# Designing a minibinder for a Saccharibacteria oxidase-domain protein

The target is a pyridoxamine 5'-phosphate oxidase N-terminal domain-containing protein from Candidatus Saccharibacteria.

Target sequence: MTHEQIAREVLSANTYMTLATVNTDGQPWGTPVHFAHDEQYVYWMSELTAQHSQNLAANDKLFVTVFDAGQSVSELAQRRCVYIQTRGEQVSGDDELAAREVFADKFGDEDNRRVSEWQYYRAKLGKIDETKSDEQRVYFNES

The starting design is a 64-residue minibinder: GKYDFYLIEVKVGPDEDADDFKAAFEKIADLVREADPDAFVEVKKFQFNGEEVVSIFVRIRKKR

The target site combines helical residues, including E96, L97, R100 and D109, with a loop from Q90 to G93 and a strand carrying Q119. The binder faces it with three strands. Below, residues numbered 90 or higher belong to the target, and all others to the binder.

All structures and binding outcomes here are computed, with nothing measured. Each step changes the baseline, meaning the best design so far.

## Step 1

What does E9R+F57V do to the starting design?

Prediction: The variant is expected to be a weaker binder and is set aside. On the first strand, E9 hydrogen bonds to the target's G93 backbone, whereas R9 only grazes the loop. On the third, V57 keeps the contact F57 makes with R100 but no longer reaches L97. These losses may outweigh any relief from removing a negative charge near E96.

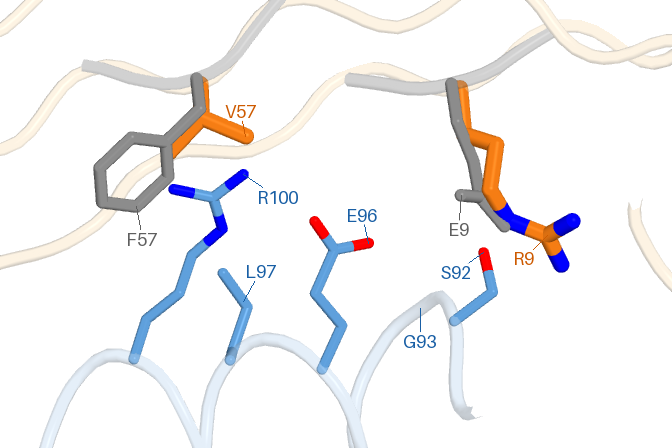
E9R+F57V near target G93, L97 and R100, with old side chains gray, new ones orange and target residues blue. Each close-up shows one of several predicted models, with close polar atoms joined by dashes; the description keeps to bonds found in a majority of the models.

## Step 2

How does L7K+F48K compare with the baseline?

Prediction: It underperforms badly in silico, with no reliable binding pose. In the baseline, which stays, L7 rests against target G93 and L97, and F48 on the second strand covers Q90, V91 and S92. Lysines probably suit these spots poorly because burying a charge without a partner is costly.

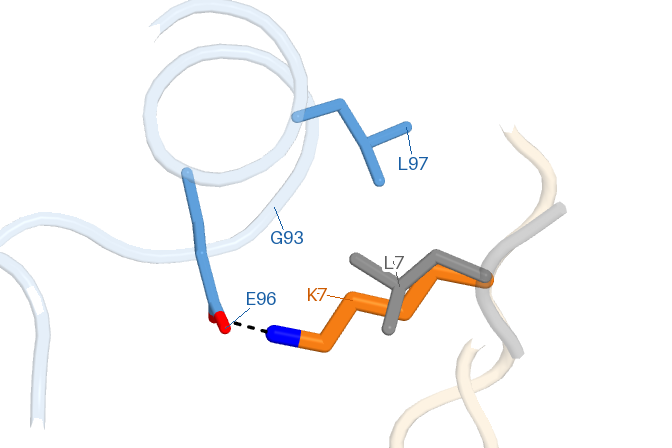
L7K beside target G93, E96 and L97.

## Step 3

What follows from R59Y+R61Q on the third strand?

Prediction: Predicted affinity decreases sharply, so both arginines stay. Each forms a salt bridge with target D109, and R59 also hydrogen bonds to N112. The variant cannot be placed with confidence, but removing positive charge opposite this acidic patch is a plausible cause.

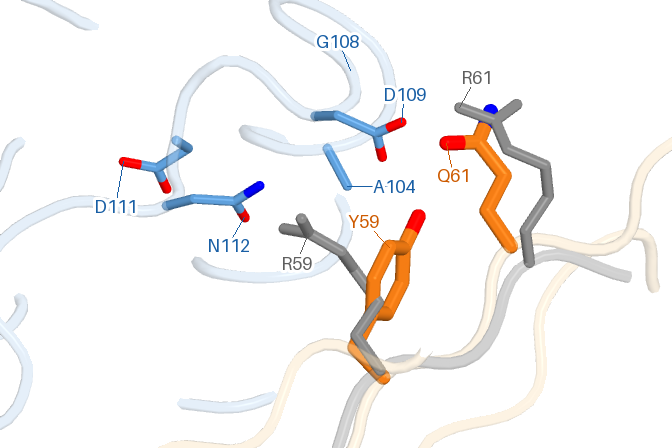
R59Y+R61Q overlaid on the baseline pose, near target D109, D111 and N112.

## Step 4

How does the binder fare with E42K+F57Y?

Prediction: The pair is predicted to be very harmful and is dropped. Baseline E42 forms a salt bridge with target R100, while F57 lies against L97 and R100. Lysine could repel R100, and tyrosine adds a hydroxyl that needs room and a partner. With no dependable pose, either may be responsible.

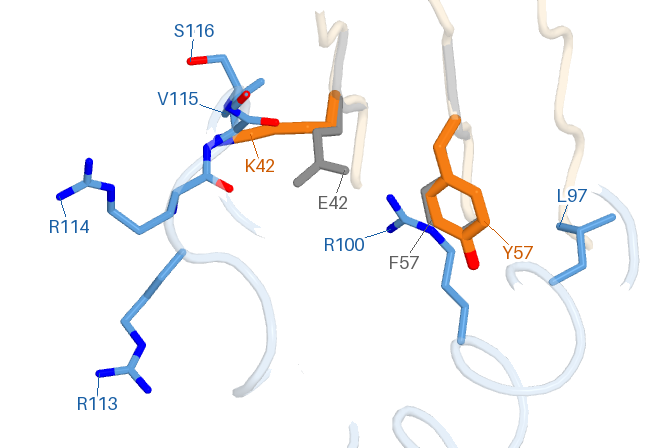
E42K+F57Y overlaid on the baseline pose, near target L97, R100 and R114.

## Step 5

What is the effect of F5M+E42D?

Prediction: This design outperforms in silico and becomes the baseline. F5 touches target E101 and A104, whereas flexible M5 lies against R100 and E101. The shorter D42 keeps the R100 salt bridge and adds one to R114. Elsewhere, L7 gains contact with E96, and R59 pairs with D111. Better charge pairing may explain the gain, though neither change is tested alone.

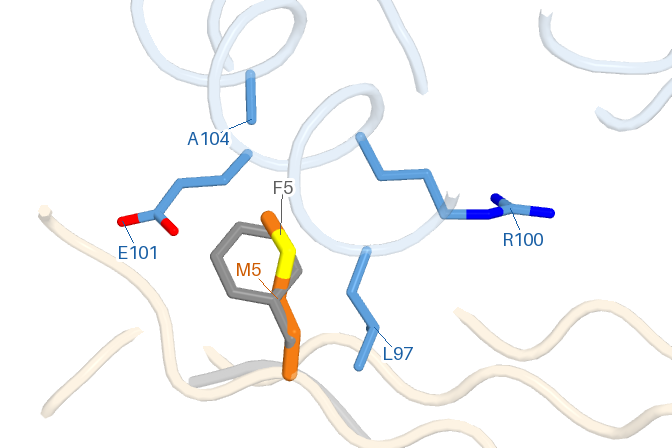
F5M among target L97, R100, E101 and A104.

## Step 6

Where does F57N+R59Y leave the design?

Prediction: It is expected to be a much weaker binder, its placement is uncertain, and the baseline stands. Small, polar asparagine is unlikely to replace the F57 ring against target L97 and R100. Tyrosine cannot reproduce the salt bridge from R59 to D111. Both steps containing R59Y fare poorly, but each includes another change.

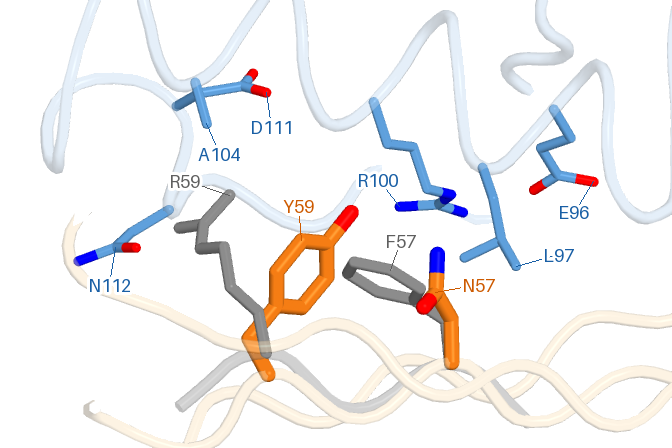
F57N+R59Y overlaid on the baseline pose, near target L97, R100, D111 and N112.

## Step 7

What happens with M5F+V41A?

Prediction: Predicted affinity decreases greatly, no clear pose emerges, and neither change is kept. Baseline M5 contacts target R100 and E101, while V41 has no consistent target contact. The starting design accommodates F5, so the contacts do not explain this result. Alanine at 41 might weaken the binder's own fold.

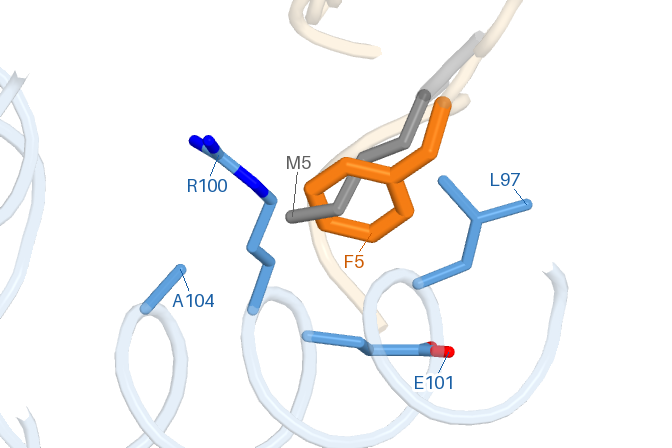
M5F beside target L97, R100, E101 and A104.

## Step 8

How does V43A+K44V on the second strand perform?

Prediction: It underperforms severely in silico and is discarded. Although close to the positive R100, baseline K44 forms a salt bridge with target E96 and a hydrogen bond with Q119. Valine can make neither. V43 has no lasting target contact, so trimming it may act through the fold. The variant offers no trustworthy pose to check these ideas.

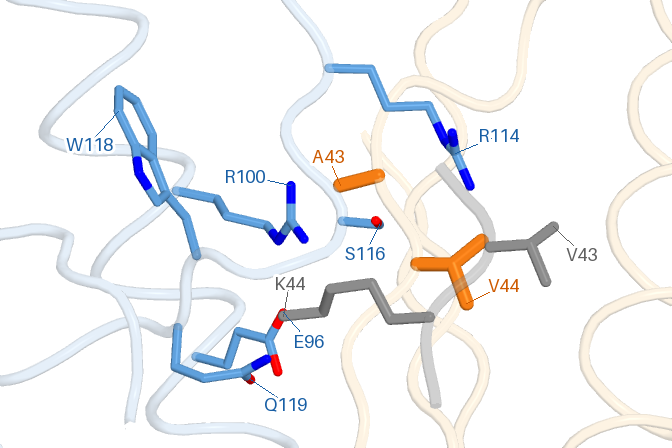
V43A+K44V overlaid on the baseline pose, near target E96, R100 and Q119.

## Step 9

What does Q47L+R59K do?

Prediction: The result is expected to be a stronger binder, and both changes carry forward. L47 hydrogen bonds to target Q90 through its backbone, just as Q47 does, so that bond needs no polar side chain. K59 preserves arginine's salt bridge to D111 and hydrogen bond to N112. These unchanged contacts leave the gain unexplained.

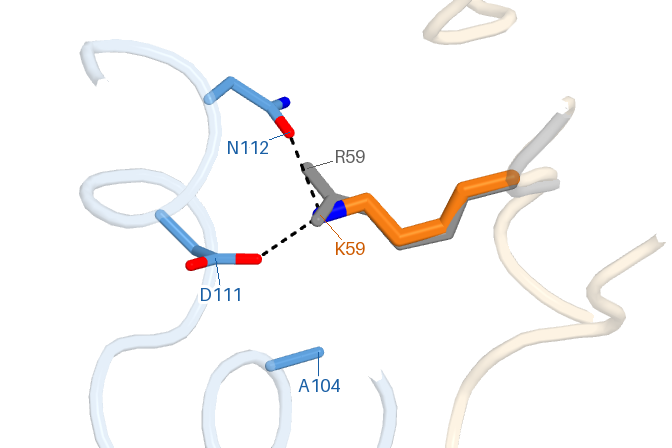
R59K beside target A104, D111 and N112.

## Step 10

How does Y3F+K44Q compare with the baseline?

Prediction: Together the changes are predicted to be highly harmful and are not adopted. Baseline Y3 touches target A104 and hydrogen bonds to D109, but phenylalanine lacks its hydroxyl. Glutamine at 44 could still hydrogen bond, yet has no charge to pair with E96. The pose is unresolved, and either loss could matter.

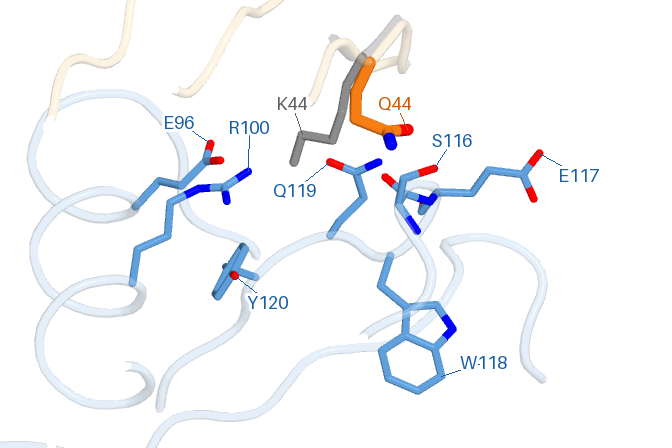
K44Q overlaid on the baseline pose, near target E96, R100 and Q119.

## Step 11

What follows from M5L+S55Q?

Prediction: Predicted affinity increases, making this the new baseline. L5 sits against target L97 and E101, where M5 meets R100 and E101. S55 has no regular target contact, but the longer Q55 hydrogen bonds to E96 and R100. An amide both donates and accepts hydrogen bonds, which may suit these oppositely charged neighbours.

Elsewhere, Y3 gains contact with G108 and a hydrogen bond to the D109 backbone, and E9 bonds to S92. F57 loses L97, and K59 loses its D111 salt bridge. The net gain cannot be assigned to either change alone.

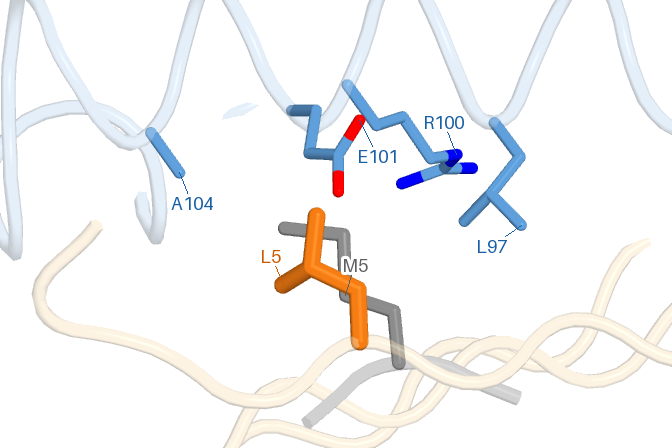
M5L among target L97, R100, E101 and A104.

## Step 12

How does the binder fare with L5R+R61K?

Prediction: It underperforms by a wide margin in silico, so the baseline holds. R5 gives up leucine's contacts with target L97 and E101 for a salt bridge to D109. Meanwhile, K61 loses the bridge R61 makes to that aspartate, and Y3 loses its hydrogen bonds there. The new salt bridge seems to come at the expense of a more useful network.

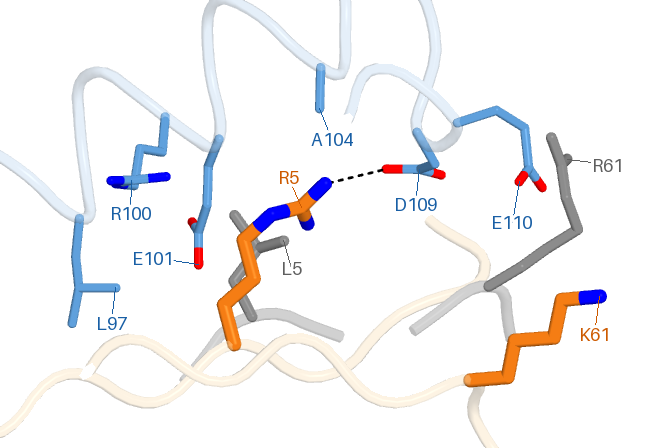
L5R+R61K near target L97, E101 and D109.

## Step 13

What is the effect of D42S+F57W?

Prediction: A far weaker binder is expected, and the pair is rejected. Serine removes the charge with which D42 bridges target R100 and R114. Tryptophan may be too bulky where F57 meets R100. Both explanations are tentative because the variant has no well-defined pose.

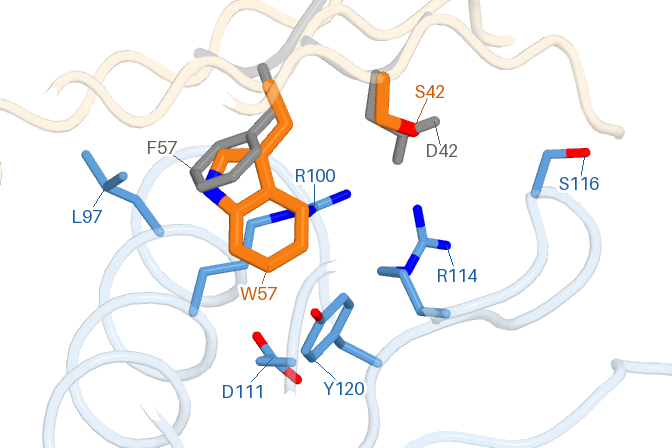
D42S+F57W overlaid on the baseline pose, near target L97, R100 and R114.

## Step 14

What happens with E9F+F48Y?

Prediction: Predicted affinity decreases steeply, leaving the pose in doubt and the baseline unchanged. E9 hydrogen bonds to target S92 and the G93 backbone, which a phenylalanine side chain cannot do. Tyrosine adds a hydroxyl where F48 lies along Q90, V91 and S92. Either could disturb the fit against this loop.

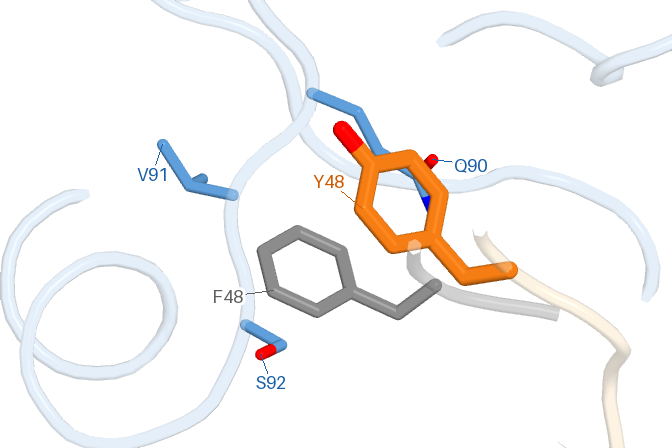
F48Y overlaid on the baseline pose, beside target Q90, V91 and S92.

## Step 15

Where does L5E+K44R leave the design?

Prediction: This combination is predicted to be strongly harmful and is not kept. Glutamate puts a negative charge where L5 touches target L97 and the acidic E101. Arginine retains the charge of K44, but its broader tip may fit poorly among E96, Q119 and the W118 backbone. No reliable pose is available, and the cost of K44R alone is unknown.

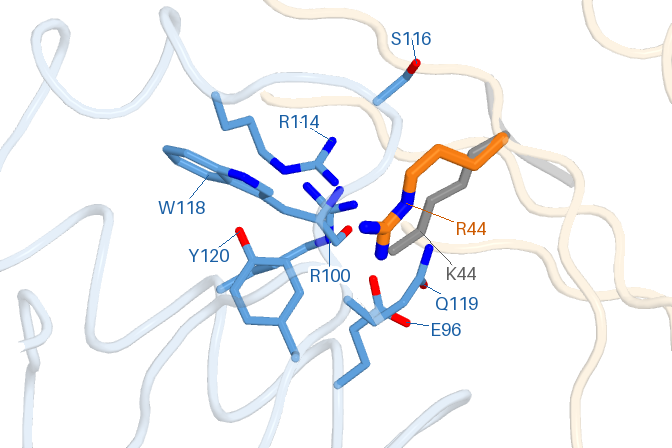
K44R overlaid on the baseline pose, near target E96, W118 and Q119.

## Step 16

How does K44N+F48M perform?

Prediction: It is expected to be a much weaker binder, with no settled placement, so K44 and F48 remain. Asparagine is shorter than lysine and cannot form the salt bridge to target E96. Methionine is hydrophobic but lacks the flat ring that covers Q90, V91 and S92. Both differences may contribute.

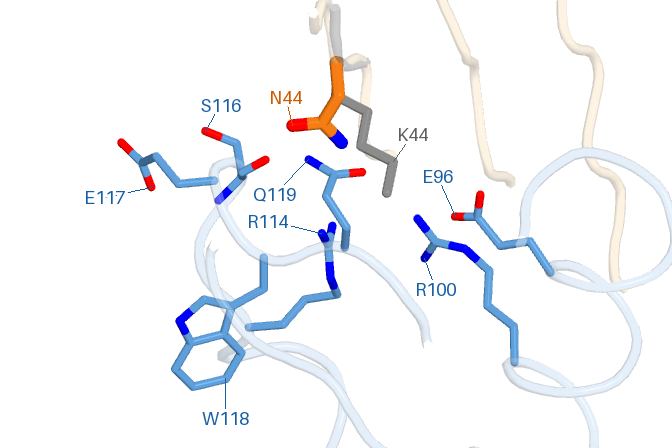
K44N overlaid on the baseline pose, near target E96, W118 and Q119.

## Step 17

What does L5I+F40M do?

Prediction: The variant underperforms heavily in silico and is set aside. Baseline L5 contacts target L97 and E101, and F40 rests on N112 and R114. Both replacements are hydrophobic, so shape may be the issue: isoleucine branches nearer the backbone, and methionine has no ring to lay against arginine. The pose is too uncertain to confirm this.

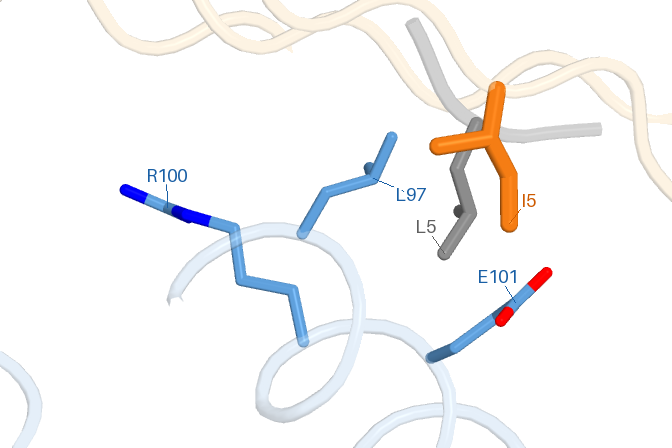
L5I overlaid on the baseline pose, near target L97, R100 and E101.

## The resulting design

The best design overall comes from step 11: GKYDLYLIEVKVGPDEDADDFKAAFEKIADLVREADPDAFVDVKKFLFNGEEVVQIFVKIRKKR

It carries F5L+E42D+Q47L+S55Q+R59K relative to the start. It is expected to be a much stronger binder than the starting design, and its interface is predicted with confidence.

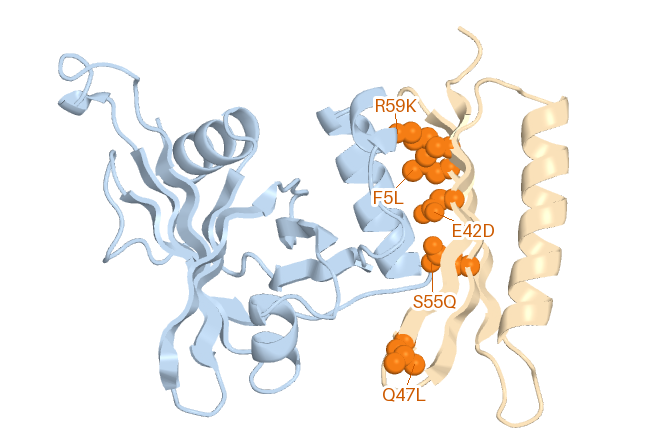
The final complex, with the target pale blue, the binder pale orange and side chains that differ from the start as orange spheres.

## What this target wants from a binder

At the centre of the site, the predictions favor complementary charges and hydrogen bonds: aspartate at binder position 42 for target R100 and R114, lysine at 44 for E96, and glutamine at 55 for E96 and R100. Around target D109 and N112, they favor tyrosine at 3 and positive side chains at 59 and 61, with K59 and R61 in the best design.

They also favor hydrophobic side chains of particular shapes: leucines at 5 and 7 against target L97, and phenylalanines at 40 against N112 and R114, at 48 along the Q90 loop, and at 57 against R100. Binder E9 hydrogen bonds to that loop, as does the backbone of L47. F46 contacts S92 and Q119 but is never varied.

The predictions argue against placing charges at 5, 7 or 48, removing them from 9, 42, 44, 59 or 61, and assuming that similar side chains are interchangeable. Every step pairs two changes, so these preferences are inferred from combinations and remain uncertain for any single position.